Researcher: A histidine in one helix, with a lysine and a phenylalanine on either side, marks this site on YdaS, the antitoxin of the gammaproteobacterial YdaST system. Our binder is an antibody Fv, numbered sequentially along each chain.

Target: MNIYQQLVKHFNSQLATAAALNVDQSTVSGWVRGKHGMSAITAIKAERLTGGAFKATQLCSELSELASAEMNFTQKQAK

Starting Fv: VH: QVQLKESGPGLVAPSQSLSITCTVSGFSFTFYVDNWVRQPPGKGLEWLGMIRSDGDTRYNSALKSRLSISKDNSKSQVFLKMNSLHTDDTARYYCARIQRMGMLYWGQGTTLTVSS VL: DIQMTQSPASLSASVGETVTITCRASGNIEEFLAWYQQKQGKSPQLLVYYASNLADGVPSRFSGSGSGTQYSLKINSLQPEDFGSYYCQHHYPYGSTFGGGTKLEIK

In silico complex, binder last:
């Protein structure tokens, strides 16, 4: 099971996942099938709603890329 | 379908350390968060801390200096360690897993008595 | 850390009555609040999640409500099996806090 299939099971169904995240059920289906990615705002909401079982950086590749860039920047500035 | 079971020493002397194991069985996901909660006799529930599937931990700030939570994924086990025990650490200790925005799965708990 | 103030600490009621238990958070918890029932000698059981959603198998006489810092659990038409202890809980990725609990006893 991919991460989005596990997220759907966490909320019990695609419909329940869509309701919890305030998106259309077709958007959830698109995540599960790999048709499109999850937005950063939605990924942050999912992290909060799952009590941290799913991290936003695991759900959204843009957030993972931003977290890596900030870590590299912080290391350079820390001297 | 997910089942949790705590096991621990039962009786420990003051100033010693506690080690409790939570064994998770049934269907297991690679994305989860497990919690430790205790309940002194006749009193309410107290959250101790949690561990995510990636190993990230959070602790009750009042107890943080004495607590350590870890896991062994190969054995489907989560561990609670508490140092410098006092008699008021006497409680029932539970592990619980988050699902559907709440602690849906609880173990039966294991009783710890801290006494000479 | 968020503190959860639960009231009352104890409550006596008769079968058939309606009771309300409240929880106040020290800050806005955005409906990240759960309710648990604990019968004597048993593990807690999830009743309500995300302030107002009933967990599977929970009778419709239970309802949760609230927003911001104020939350309530209402039990309509109390049944004998409803007596026990009740806890609210705030949970989010970096911590969790239980309310002090409410012991619901038969009058």
């Amino acid at each position: 099971m991919n991460i989005y299939q596990q997220l759907v099971k966490h909320f019990n169904s695609q419909l329940a996942t869509a309701a919890a995240l305030n998106v259309d059920q077709s958007t959830v289906s698109g995540w599960v099938r790999g048709k499109h990615g999850m937005s950063a705002i939605t990924a942050i909401k999912a992290e909060r709603l799952t009590g941290g079982a799913f991290k936003a950086t695991q759900l959204c590749s843009e957030l993972s890329e931003l977290a890596s860039a900030e870590m590299n920047f912080t290391q350079k500035q820390a001297k | 379908q997910v089942q949790l079971k705590e096991s621990g020493p039962g009786l420990v002397a003051p100033s010693q350390s506690l080690s409790i194991t939570c064994t998770v069985s049934g269907f297991s996901f690679t994305f989860y968060v497990d919690n430790w909660v205790r309940q002194p006799p006749g009193k309410g529930l107290e959250w101790l801390g949690m561990i995510r599937s990636d190993g990230d931990t959070r602790y009750n700030s009042a107890l943080k200096s004495r607590l350590s939570i870890s896991k062994d994924n190969s054995k489907s086990q989560v561990f609670l360690k508490m140092n410098s025990l006092h008699t008021d650490d006497t409680a029932r200790y539970y592990c619980a897993r988050i699902q559907r925005m709440g602690m849906l799965y609880w173990g039966q708990g294991t009783t710890l008595t801290v006494s000479s | 850390d968020i503190q959860m103030t639960q009231s009352p600490a104890s409550l006596s009621a008769s079968v058939g009555e309606t009771v309300t238990i409240t929880c106040r958070a020290s800050g806005n918890i955005e409906e990240f609040l759960a309710w648990y029932q604990q019968k004597q000698g048993k593990s807690p059981q999830l009743l309500v999640y995300y302030a107002s959603n009933l967990a599977d198998g929970v009778p419709s006489r239970f309802s949760g409500s609230g927003s911001g810092t104020q939350y309530s659990l209402k039990i309509n038409s109390l049944q004998p099996e409803d007596f026990g202890s009740y806890y609210c809980q705030h949970h989010y990725p970096y911590g969790s806090t239980f309310g002090g609990g409410t012991k619901l006893e038969i009058k």

Modeller: Every structure and binding effect here is computed, not measured, and may be mistaken.

Researcher: Take heavy-chain F31->L, D56->W and M101->K. F31, in CDR-H1, rests against target I3, Q6, F54 and Q58. D56, in CDR-H2, forms a salt bridge with target K55. M101, in CDR-H3, meets target F11 and L49.

Modeller: Computed binding goes down sharply, and no reliable pose emerges. Removing an acid near lysine and putting charge against hydrophobic residues could both cost, but the effects are inseparable.

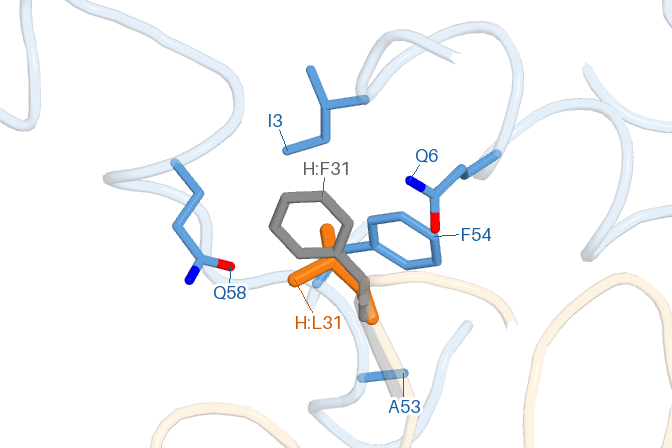
Heavy-chain F31->L, overlaid on the earlier pose near target I3 and F54, with the old side chain gray, the new orange and the target blue. These views use one predicted model apiece and draw its polar contacts as dashes; the text counts only contacts that most of the models share.

Researcher: What about heavy-chain F29->E and R52->K with light-chain F32->L? F29 touches target M1, Q6 and K9. R52 hydrogen-bonds to target G52's backbone, close to the like-charged K55. F32 covers target R48 and L49.

Modeller: This is predicted to weaken binding greatly. The placement is uncertain, so no contact explains it, though losing aromatic surface may matter.

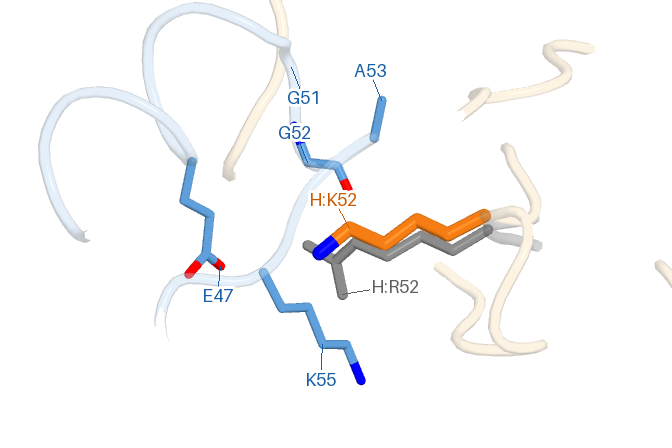
Heavy-chain R52->K, overlaid on the earlier pose near target G52 and K55.

Researcher: And heavy-chain F31->I and Q99->E with light-chain P93->G? F31 has its I3 and F54 patch on the target, Q99 leans on target H10, and P93, in CDR-L3, lies against target E47, R48, G51 and G52.

Modeller: Predicted binding is much reduced, without a trustworthy pose. Glycine might loosen CDR-L3, but any of the substitutions could be responsible.

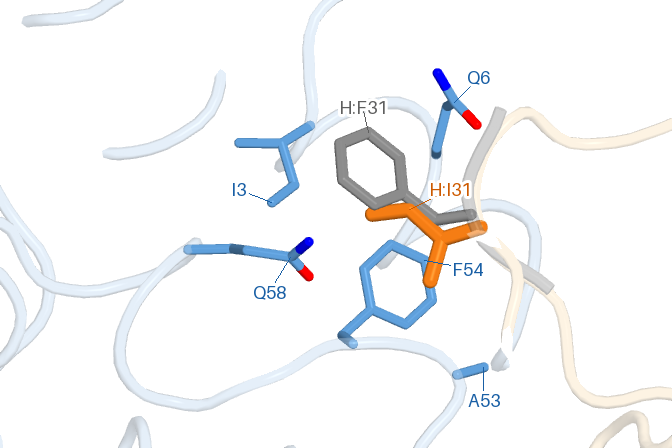
Heavy-chain F31->I, overlaid on the earlier pose near target I3 and F54.

Researcher: Suppose heavy-chain F31->L comes with light-chain Y50->V and Y92->D. Y50 contacts target L49, while Y92 only grazes target G51.

Modeller: That is expected to hurt. L31 keeps target I3 and F54 but misses Q6 and Q58, V50 still reaches target L49, and D92 finds no lasting partner. Leucine may cover too little of the patch, though it is not tested alone.

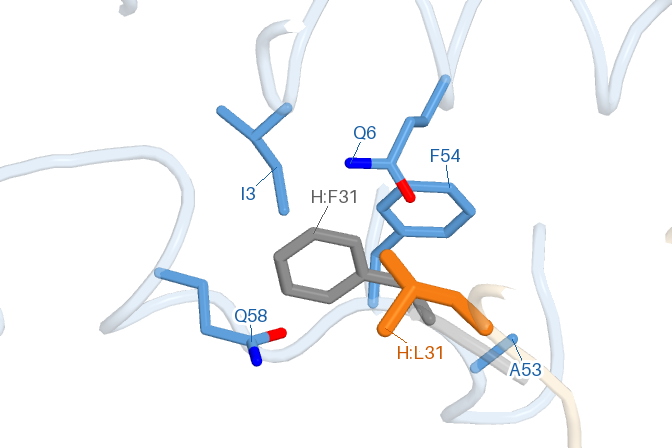
Heavy-chain F31->L beside target I3, Q6, F54 and Q58.

Researcher: How about heavy-chain F29->Y, D54->T and I98->V? F29 sits along the target's first helix, D54 pairs with target K55, and I98 brushes target H10 and T50.

Modeller: Computed binding goes far down, with no dependable pose. Giving up D54's charge is one possible cause.

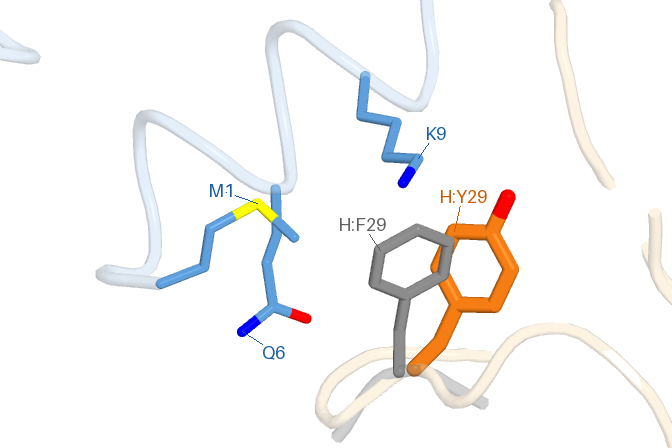
Heavy-chain F29->Y near target M1, Q6 and K9.

Researcher: What does light-chain E30->W do alone? This CDR-L1 glutamate forms a salt bridge with target R48.

Modeller: It is expected to reduce affinity. W30 makes no persistent contact, and heavy-chain F27 and F29 also lose some of theirs. The arginine seems to want an acidic partner more than a large ring.

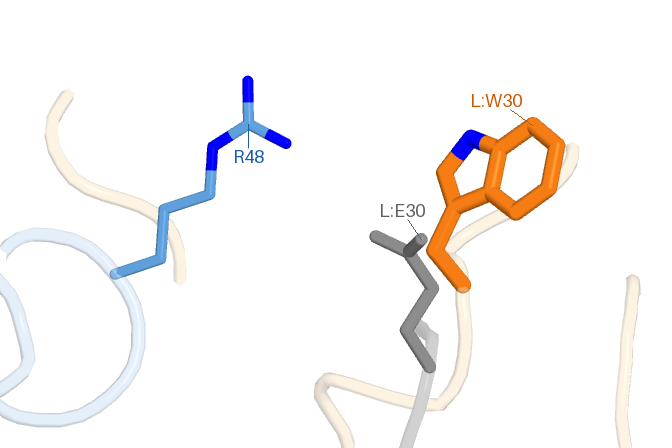
Light-chain E30->W beside target R48.

Researcher: Consider heavy-chain F31->E with light-chain F32->M and H91->Y. F31 lies against target I3 and F54, F32 against target R48 and L49, and H91 just reaches target G51.

Modeller: Predicted binding is greatly reduced, and the pose is unresolved. A carboxylate plausibly suits that hydrophobic patch poorly, but the blame could be shared. The starting design remains the incumbent.

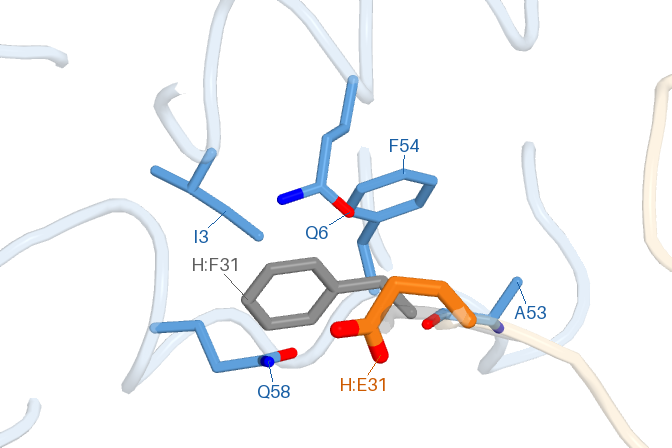
Heavy-chain F31->E near target I3 and F54.

Researcher: And heavy-chain T30->L? The threonine hydrogen-bonds to target Q6, including through backbone.

Modeller: This is predicted to strengthen binding, and it becomes the incumbent. L30 lies against target Q6, while heavy-chain Q99 gains a hydrogen bond to target H10's backbone. Exposed hydrogen bonds compete with water, so nonpolar cover may be worth more here.

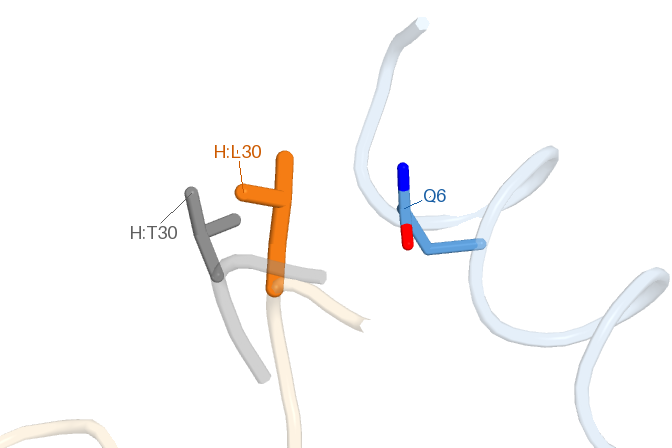
Heavy-chain T30->L beside target Q6.

Researcher: What of heavy-chain Y32->T, where the tyrosine skims target A53?

Modeller: Predicted binding is essentially unchanged, so the incumbent stays. Threonine makes equally marginal contact, suggesting the ring adds little.

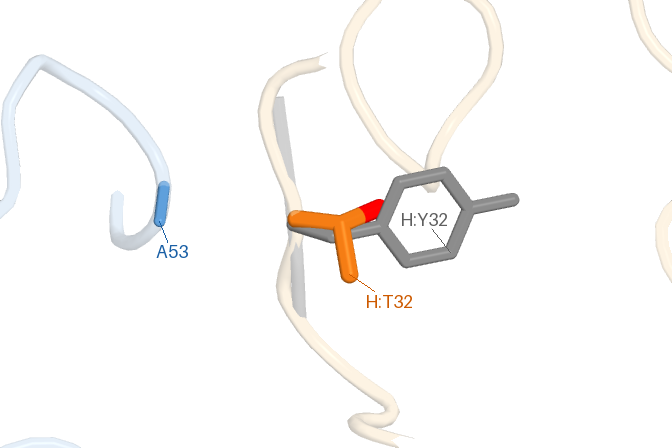
Heavy-chain Y32->T near target A53.

Researcher: Then heavy-chain Q99->N, at the glutamine bonded to target H10's backbone?

Modeller: Computed binding goes down steeply. N99 hardly reaches target H10, heavy-chain F31 loses target Q58, and heavy-chain M101 loses target L49. With these neighbours, the shorter amide apparently cannot make the bond.

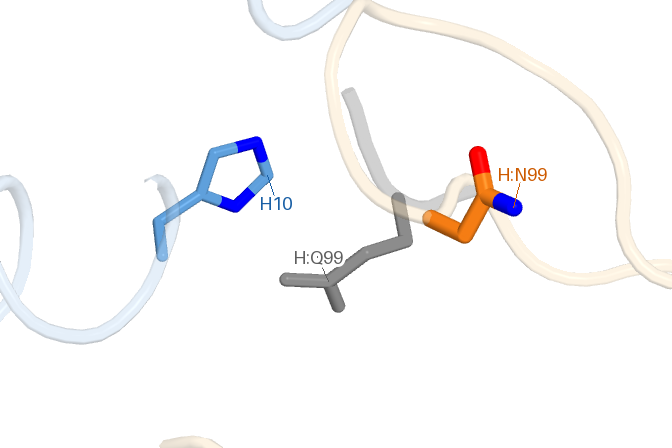
Heavy-chain Q99->N beside target H10.

Researcher: How does heavy-chain V33->A fare? The valine sits against target G52 and A53.

Modeller: It is expected to hurt. A33 keeps only target A53, and light-chain H91 loses the hydrogen bond it makes to target G51 in the incumbent. Despite new CDR-H3 contacts, alanine probably leaves this loop underfilled.

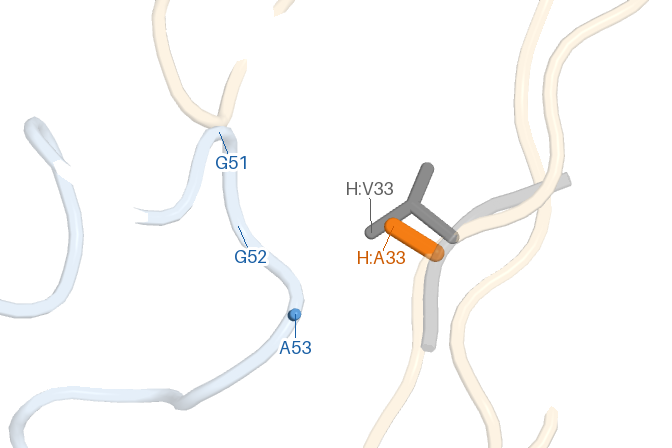
Heavy-chain V33->A beside target G51, G52 and A53.

Researcher: Take heavy-chain D56->W and Q99->N with light-chain E30->Q. The old residues bond to target K55, H10 and R48, respectively.

Modeller: The variant is predicted to weaken binding severely and has no credible pose. Removing acids opposite both basic residues is a plausible cause, and Q99->N is already costly alone.

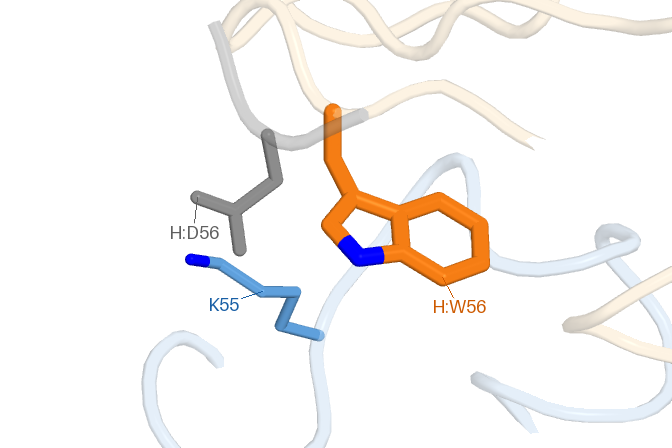
Heavy-chain D56->W near target K55.

Researcher: What about heavy-chain F31->Y, V33->T and D54->E? These face the target's I3 and F54 patch, its G52 and A53, and its K55, respectively.

Modeller: Predicted binding is reduced. Y31 keeps the ring's contacts, T33 hydrogen-bonds to the backbone of target G51 and A53, and E54 trades target K55 for Q58. Light-chain H91 loses its bond to target G51. The new bonds may not repay these losses.

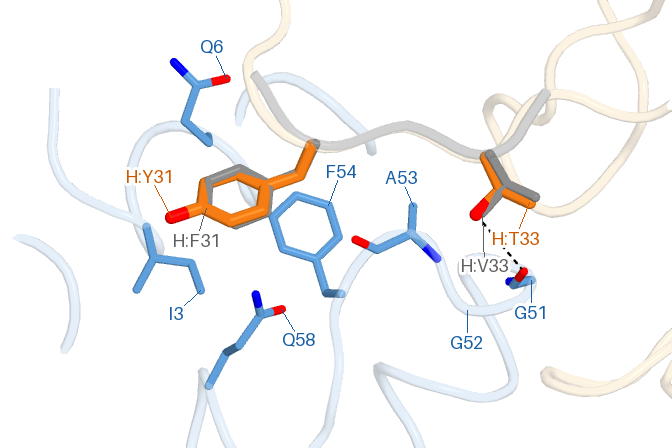
Heavy-chain F31->Y and V33->T near target I3, F54, G51 and A53.

Researcher: And heavy-chain D56->T alone, at the salt bridge to target K55?

Modeller: Computed binding goes down. T56 scarcely meets the lysine, and light-chain H91 lets go of target G51. The negative charge likely matters in this design.

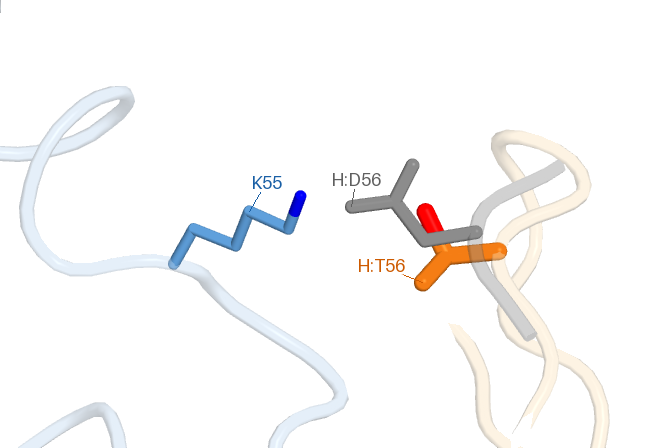
Heavy-chain D56->T beside target K55.

Researcher: Consider heavy-chain F27->Y, Y32->I and R100->Y. F27 touches target K9, Y32 grazes target A53, and R100 meets target F11 and makes a backbone hydrogen bond with H10.

Modeller: This is expected to reduce affinity greatly. Those contacts survive and Y100 adds target N12, but heavy-chain Q99 loses its bond to target H10, and light-chain P93 loses target G52. That only partly explains so large a drop.

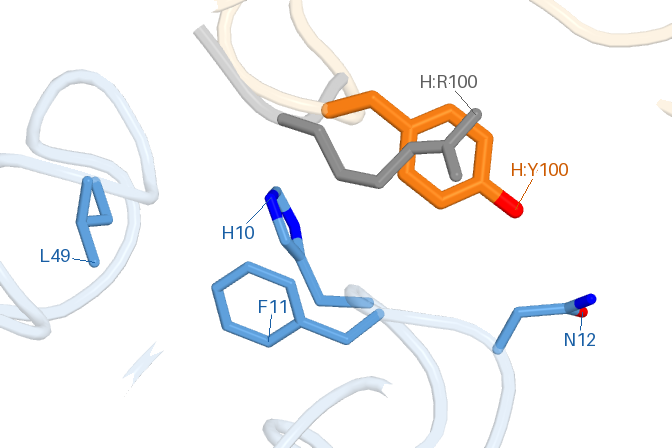
Heavy-chain R100->Y near target H10, F11 and N12.

Researcher: How about heavy-chain F27->V and M101->A with light-chain E30->D? In the incumbent, F27 touches target K9, M101 lies against target R48 and L49, and E30 pairs with target R48.

Modeller: Predicted binding is greatly improved, making this the incumbent. V27 nearly leaves target K9, but A101 forms a backbone-to-backbone hydrogen bond with target L49, whose backbone also bonds to light-chain Y50. D30 keeps the salt bridge and nestles against target R48. Smaller side chains may permit a closer approach, though none can take sole credit.

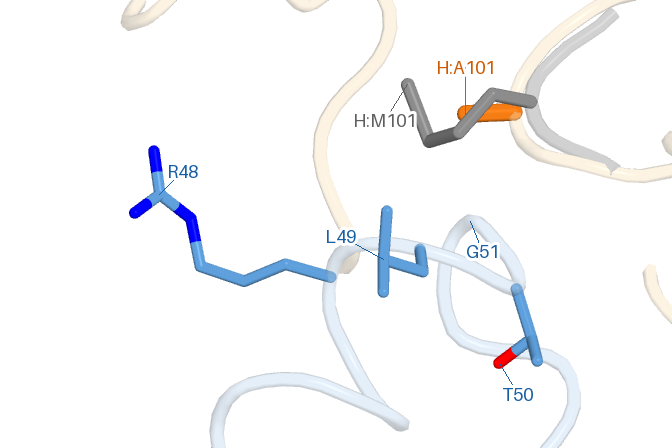
Heavy-chain M101->A near target R48, L49 and T50.

Researcher: And heavy-chain Y32->T, Q99->N and G102->A? Y32 skims target A53, Q99 bonds to target H10's backbone, and G102 has no stable contact.

Modeller: The combination is expected to enhance affinity and is carried forward. T32 stays marginal and A102 has no lasting partner, but N99 now makes the bond to target H10. Perhaps the altered CDR-H3 brings the shorter amide within reach. The contacts do not explain the gain itself.

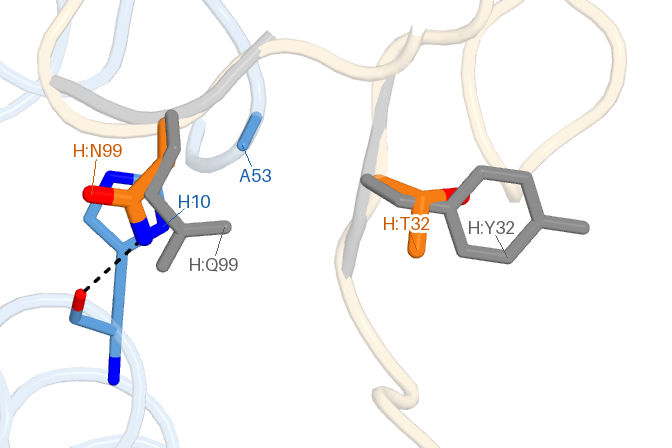
Heavy-chain Q99->N and Y32->T near target H10 and A53.

Researcher: Which design is best overall?

Modeller: That last variant, with a confident modelled interface and predicted binding far above the start. It carries heavy-chain F27->V, T30->L, Y32->T, Q99->N, M101->A and G102->A, plus light-chain E30->D.

Final Fv: VH: QVQLKESGPGLVAPSQSLSITCTVSGVSFLFTVDNWVRQPPGKGLEWLGMIRSDGDTRYNSALKSRLSISKDNSKSQVFLKMNSLHTDDTARYYCARINRAAMLYWGQGTTLTVSS VL: DIQMTQSPASLSASVGETVTITCRASGNIDEFLAWYQQKQGKSPQLLVYYASNLADGVPSRFSGSGSGTQYSLKINSLQPEDFGSYYCQHHYPYGSTFGGGTKLEIK

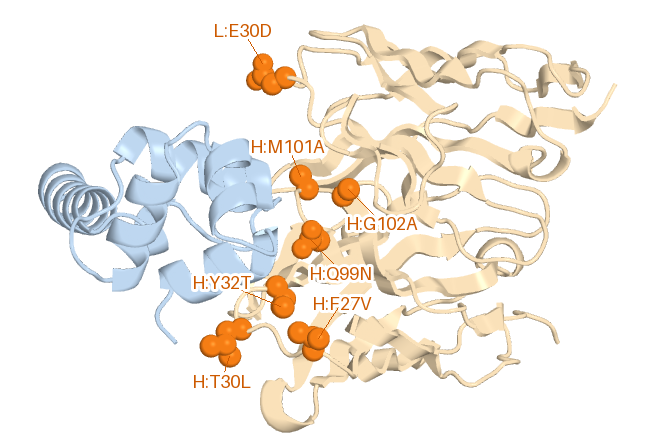
The final complex, with the target pale blue, the binder pale orange and side chains that differ from the start as orange spheres.

Researcher: What does this target want from a binder?

Modeller: The predictions favor acids facing its basic residues: light-chain D30 at target R48, and heavy-chain D54 at target K55. Heavy-chain D56 helps in an earlier design, though its bridge is not evident in the final pose.

They favor hydrophobic cover from heavy-chain L30 on target Q6, F31 on target I3 and F54, and V33 on target G52 and A53. Light-chain F32, Y50 and P93 stay around target R48 and L49, though none is tested alone.

The target's backbone offers hydrogen bonds: H10 to heavy-chain N99 and R100, L49 to the small heavy-chain A101, G51 to light-chain H91, and G52 to heavy-chain R52.

The predictions argue against removing the acids, shrinking heavy-chain V33, or shortening heavy-chain Q99 without the accompanying substitutions. Every variant replacing heavy-chain F31 also fares worse, although always in combination.